User: What is the target, and where is the site?

Target: MAYDDPNHNVFEIFKRNAVEYMVVGGFAVSYYGDYRKSKTASGHELDKPDLDFWYNPSYENYYRLLNALQELGRDVTRYRDDPAPSPKKSVFKYEFDDYTLDVLPIIKASLKFWEAYTRRKVIEQNGIEIPFISLDDLIQDKQAMGRQKDLADIENLKRNNPPQVS

Starting minibinder: SEEAKRVVRLLFRRFLLDAAEAGENNLSDAEFRDFFSGTLRFLRRRGLEITAEEFYRGGETVADEVGAAPPNKEKMLRVLEEWLAENLQ

Folding the sequences together gives this model.
């Protein structure tokens, strides 16, 4: 999926502001699974994609995140002026014309951000780096979520990414 | 200043309560550096100053108030002094 408008290029803005994050949720499933890729290839893909970012809930990264959100056009003044921010609990949910964006400090899987971050998969598309949660960590998160559609996503991911056998 | 001490106590309270909720009993040097950096960023925006000892005392006061173990003094002061040497000289 390509975002040609610099004002709507969320991945470029997050990279430019050095935000530590990973793409999770349905967009990550689409990357790894043919089921979601097949729907995107059909011409109906992503009338309005839902983007879920898991961010490093450190104080340093929190302010980098605020800078990125400000560049995306959101008023972050109340967060910058808060003398007692809680990065580990701060959730940001925005609807844009071309996508929705959820930025979360935690996922359902019992994983530490920094450990998952070392396993991340960075993919370059059209000169833009997109950091995805690893396949194994994505499966763990879907297992922890446990909805019927999440279980279906796990089945498709495993089918399309079988373990290597020597 | 008195306002800096007040801000530090508010930030320490949030930090210690969040750590307790996450089940973090031993905070790493990186976690202390991150916390100090965030606190100093806020203070600098307001032109406020605080000494390392005043910062530590804020932590002691808050830990007592919330019923948490106080931060390890030697570890915290070492991390603070290292941070200050890197960023204020």

Reply: It is a nucleotidyltransferase from Cytophagales, or possibly one domain of it. The site spans helical residues Tyr59, Glu60, Tyr63, Arg80 and Asp81, plus loop residues Ser58, Asp82 to Ser86, Lys88 and Lys89. All structures and changes in binding here are computed, not measured.

The starting binder has no reliable pose on the target. Each step edits the template, meaning the best design so far.

User: What does E24V do, in a binder loop?

Reply: The modelled interaction gets weaker. Neither version settles into a dependable pose, so contacts cannot explain the difference. The template keeps Glu24.

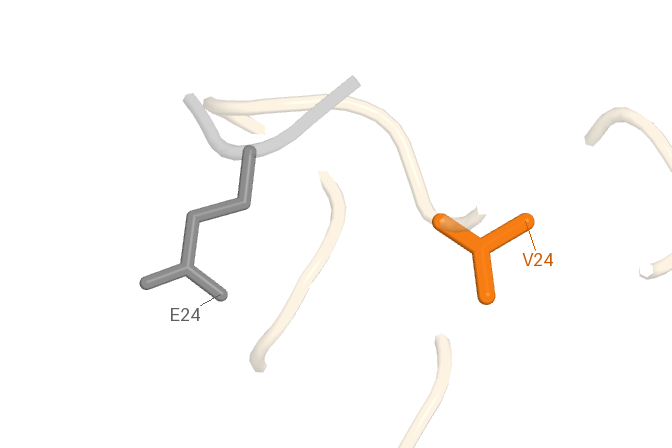
E24V, with the old binder laid onto the new pose and no target residue near enough to draw; close-ups show old side chains gray, new ones orange and target residues blue. Here and below, any dashes link polar atoms that lie close in one sampled model; the discussion ignores those that don't recur across predictions.

User: And V7I, in helix 1?

Reply: This strengthens the modelled interaction, and Ile7 enters the template. The binder now has a defined pose, yet Ile7 makes no consistent target contact. Isoleucine suits helices somewhat better than valine, so the effect may be indirect.

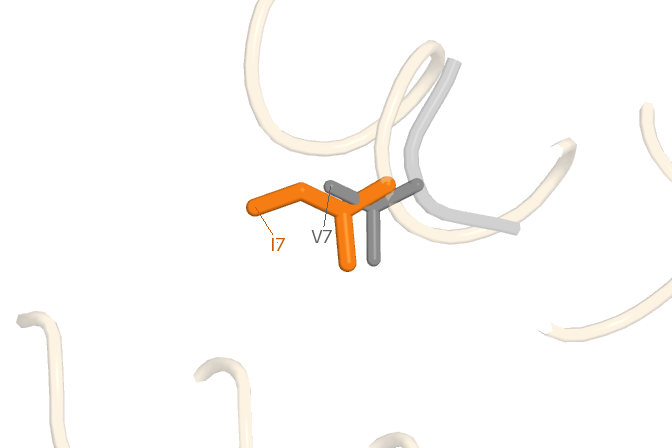
V7I, with no target residue near enough to draw.

User: What about R14Y, on the same helix?

Reply: The modelled interaction becomes much weaker. The binder's Arg14 rests against the target's Ala84 and Ser86, near the like charge of Lys89. Tyrosine removes that charge, but the pose becomes uncertain, perhaps because a rigid ring fits this loop poorly. Arg14 stays.

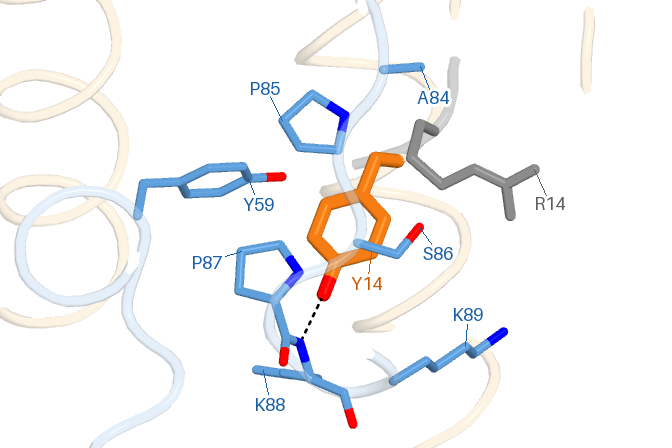
R14Y with target residues Tyr59 and Ala84 through Lys89.

User: How does F15Y fare, next door?

Reply: It weakens the modelled interaction and is dropped. The binder's Phe15 lies against the target's Tyr59, whereas Tyr15 yields no reliable pose. The added hydroxyl may be hard to accommodate in a hydrophobic contact.

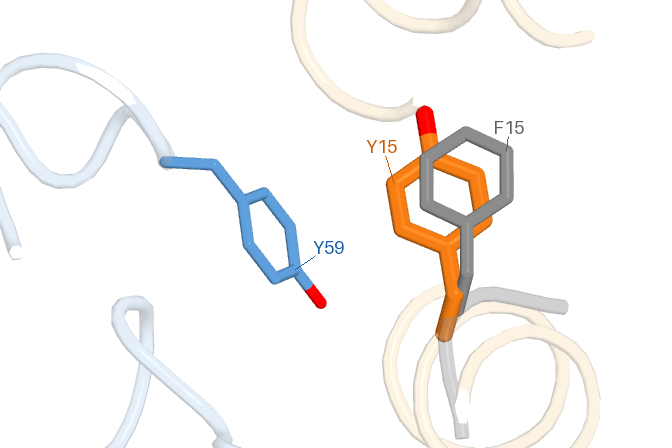
F15Y with the target's Tyr59.

User: What happens with D34E, in helix 2?

Reply: The modelled interaction weakens sharply, so Asp34 remains. It nestles against the target's Ser58 and Tyr59 and hydrogen-bonds to the backbone of Tyr59 and Glu60, despite Glu60's nearby negative charge. Glutamate leaves the pose unresolved, suggesting that its extra length suits this spot poorly.

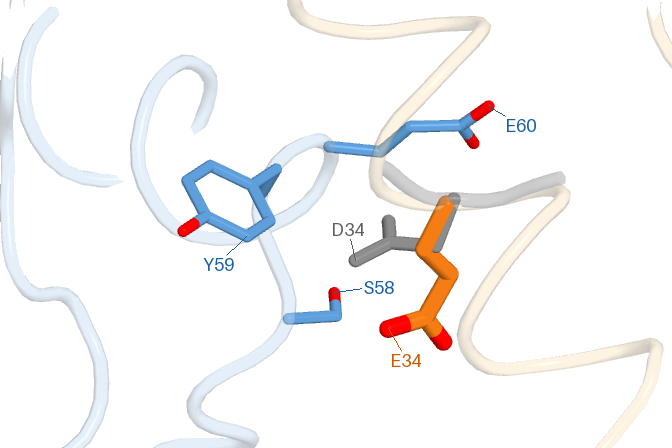
D34E, with the variant laid onto the earlier pose, beside target Ser58, Tyr59 and Glu60.

User: Back in the loop, what does E24R do?

Reply: It makes the modelled interaction far weaker. In the current template, Glu24 forms a salt bridge with the target's Lys88. Arginine would set a positive charge against that lysine, and no clear pose emerges. Glu24 stays.

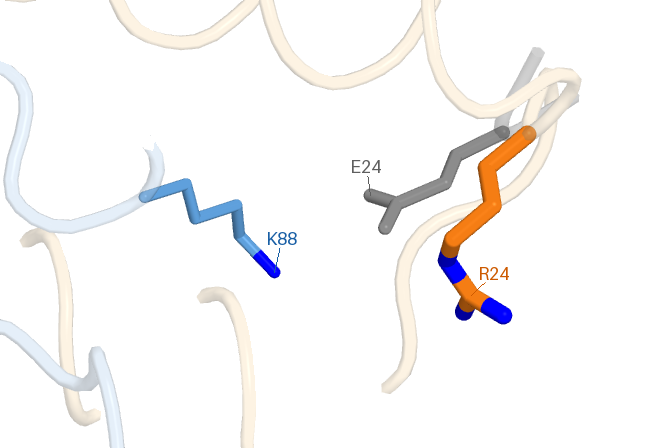
E24R with the target's Lys88.

User: And E24I?

Reply: Again the modelled interaction is much weaker, with no dependable pose, and the edit is discarded. Isoleucine can neither repel the target's Lys88 nor pair with it, so losing the acid seems costly in itself.

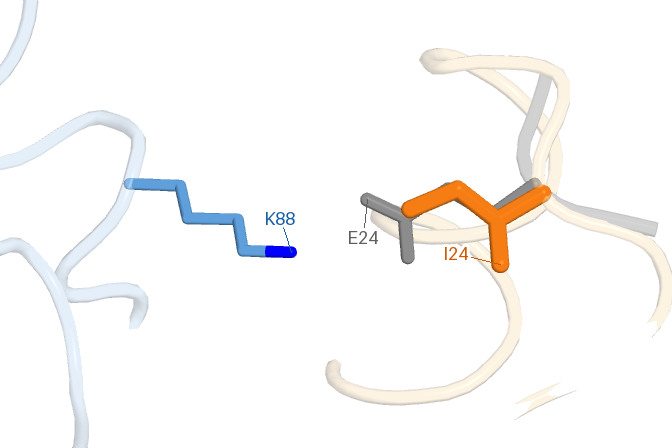
E24I with the target's Lys88.

User: What about E31R, in helix 2?

Reply: A large weakening of the modelled interaction follows. The binder's Glu31 only grazes the target's Lys88, yet arginine unsettles the pose. So slight a contact explains little, though charge can act over a distance. The template keeps Glu31.

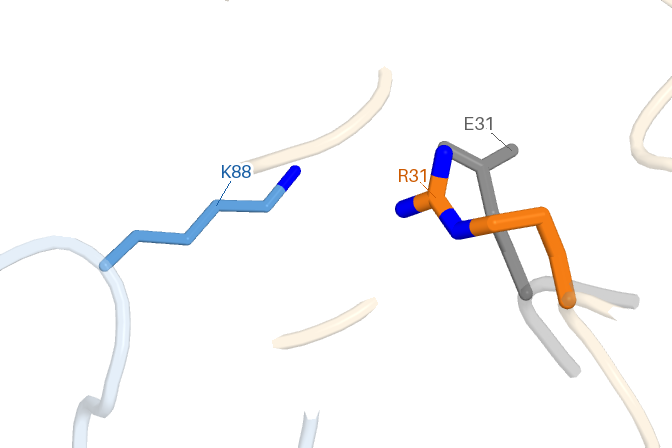
E31R with the target's Lys88.

User: How does E21Q turn out, in helix 1?

Reply: The modelled interaction gets far weaker, so Glu21 is retained. It forms a salt bridge with the target's Lys89. Glutamine has nearly the same shape but gives no reliable pose, which points to charge as the important feature.

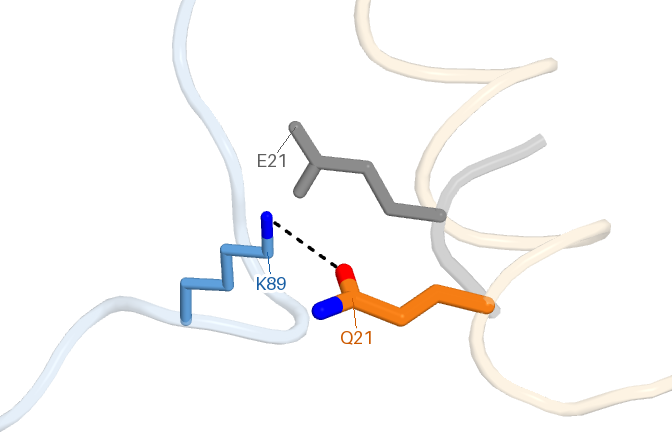
E21Q with the target's Lys89.

User: What does D34Q do?

Reply: It greatly weakens the modelled interaction. Glutamine removes the like charge beside the target's Glu60, but the pose, including Asp34's backbone hydrogen bonds, is no longer assured. Both longer replacements fare poorly, hinting that reach matters. Asp34 stays.

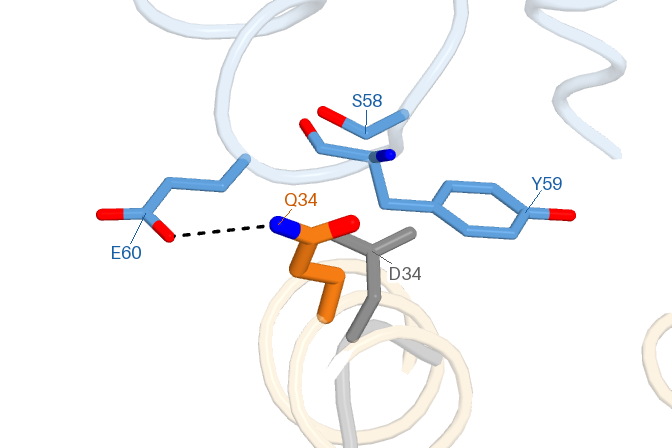
D34Q with target Ser58, Tyr59 and Glu60.

User: And R14Q?

Reply: The modelled interaction gets stronger, and Gln14 joins the template. It keeps arginine's packing on the target's Ala84 and Ser86 without putting a positive charge near Lys89, which plausibly helps. The binder's Leu11 also gains a backbone-to-backbone hydrogen bond with the target's Pro83.

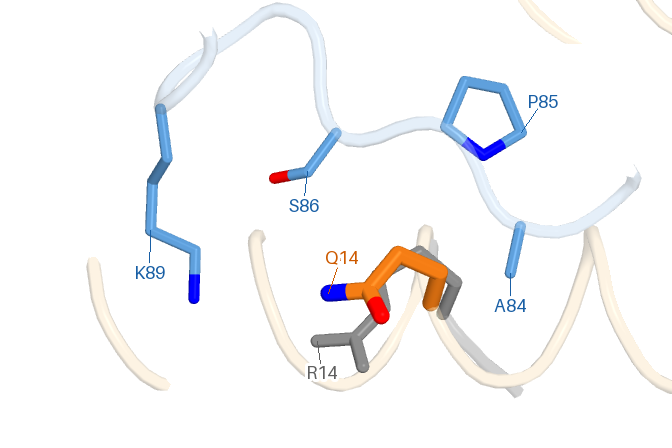
R14Q with target Ala84, Pro85, Ser86 and Lys89.

User: What about Q14M?

Reply: The modelled interaction turns much weaker, and Gln14 stays. Its packing on the target's Ala84 and Ser86 gives way to an uncertain pose. Methionine and tyrosine are both neutral, so removing the charge is apparently not enough. This spot may prefer a flexible side chain with a polar tip.

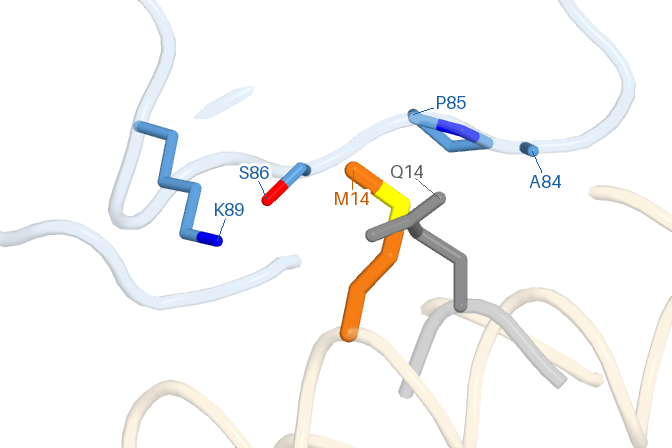
Q14M with target Ala84, Pro85, Ser86 and Lys89.

User: What happens with G38A, in helix 2?

Reply: It gives a stronger modelled interaction and is carried forward. Gly38 merely brushes the target's Tyr59 and Tyr63, while alanine's methyl group sits against Tyr59 and may also steady the helix. These gains seem to outweigh the binder's Ser37 losing its hydrogen bond and packing with the target's Glu60.

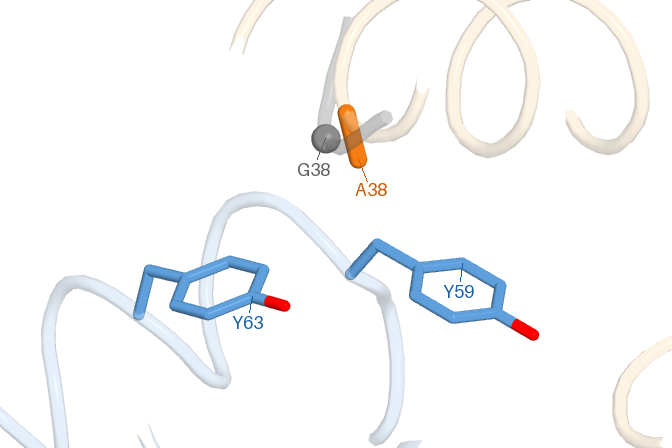
G38A with target Tyr59 and Tyr63.

User: How about D18Y, in helix 1?

Reply: The modelled interaction weakens greatly. The binder's Asp18 hydrogen-bonds to the target's Ser86 and forms a salt bridge with Lys89. Bulky, neutral tyrosine cannot reproduce that pairing, which probably explains why no firm pose remains. Asp18 is kept.

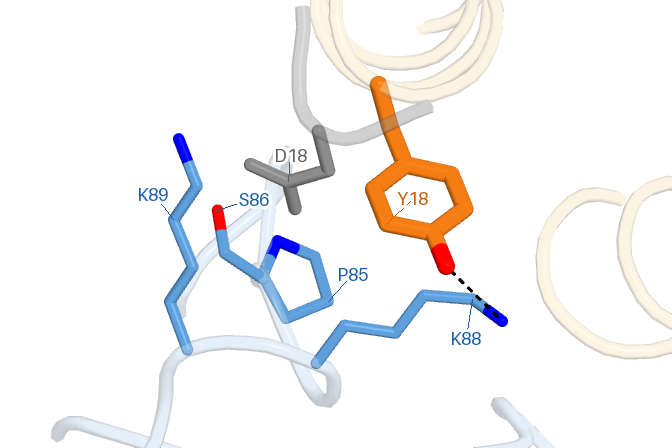
D18Y with target Pro85, Ser86, Lys88 and Lys89.

User: And L11A, on the same helix?

Reply: The modelled interaction grows stronger, and the template takes Ala11. Leu11 packs against the target's Pro83 and Pro85 and has the backbone hydrogen bond to Pro83, whereas alanine only skims Pro83 and Ala84. Meanwhile, the binder's Ile7 gains contact with Pro83 and its Leu10 loses it. The smaller side chain may let the helix settle differently, but the contacts do not clearly explain the gain.

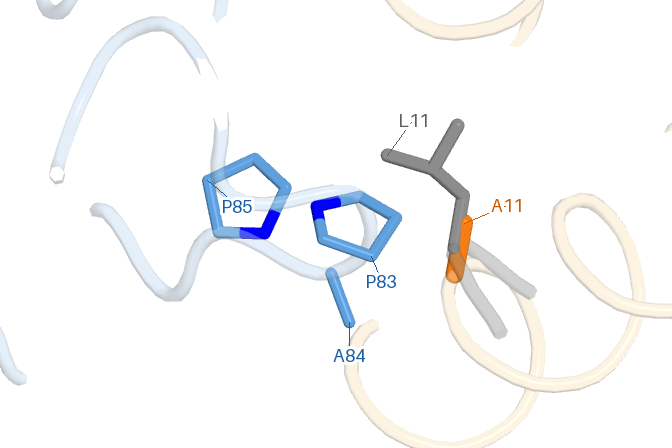
L11A with target Pro83, Ala84 and Pro85.

User: What does D34Q do on this template?

Reply: The modelled interaction is weaker, though by less than before, and Asp34 stays. This time the pose holds. Gln34 hydrogen-bonds to the target's Ser58 and the backbone of Tyr59 and Glu60, and leans on Glu60 instead of packing against Ser58 and Tyr59. Aspartate's compact fit may be worth more than relief from the like charge.

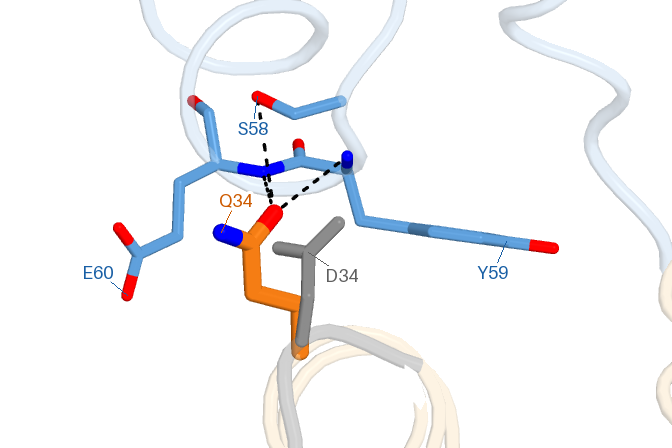
D34Q with target Ser58, Tyr59 and Glu60.

User: Which design is best overall?

Reply: The one carrying V7I, L11A, R14Q and G38A. Its modelled interaction is far stronger than the starting binder's, and its interface is predicted with confidence.

Final sequence: SEEAKRIVRLAFRQFLLDAAEAGENNLSDAEFRDFFSATLRFLRRRGLEITAEEFYRGGETVADEVGAAPPNKEKMLRVLEEWLAENLQ

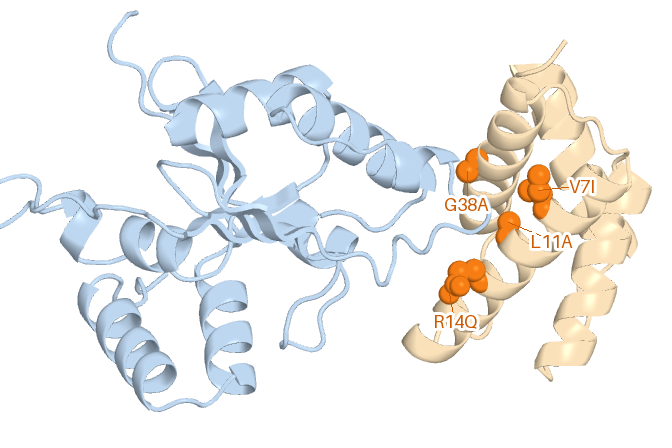
The final complex, with the target pale blue, the binder pale orange and side chains that differ from the start as orange spheres.

User: What does this target want from a binder?

Reply: The predictions favor acids facing the target's lysines: binder Asp18 and Glu21 for Lys89, and Glu24 for Lys88. They also favor a short aspartate at binder position 34, hydrogen-bonded to the backbone of the target's Tyr59 and Glu60.

Nonpolar binder residues Phe15, Phe35 and Ala38 pack on the target's Tyr59. Along the target's loop, the predictions prefer binder Ile7 against Pro83, a small alanine at position 11, and neutral, polar Gln14 against Ala84 and Ser86. The binder's Phe42 also covers target Asp81 to Pro83, and its Arg46 pairs with Asp81, though no step tests Phe35, Phe42 or Arg46.

The predictions disfavor positive charge near the target's lysines, including at binder position 31, and losing the acids at 18, 21 or 24. They also argue against longer side chains at 34, tyrosine at 15, and tyrosine or methionine at 14.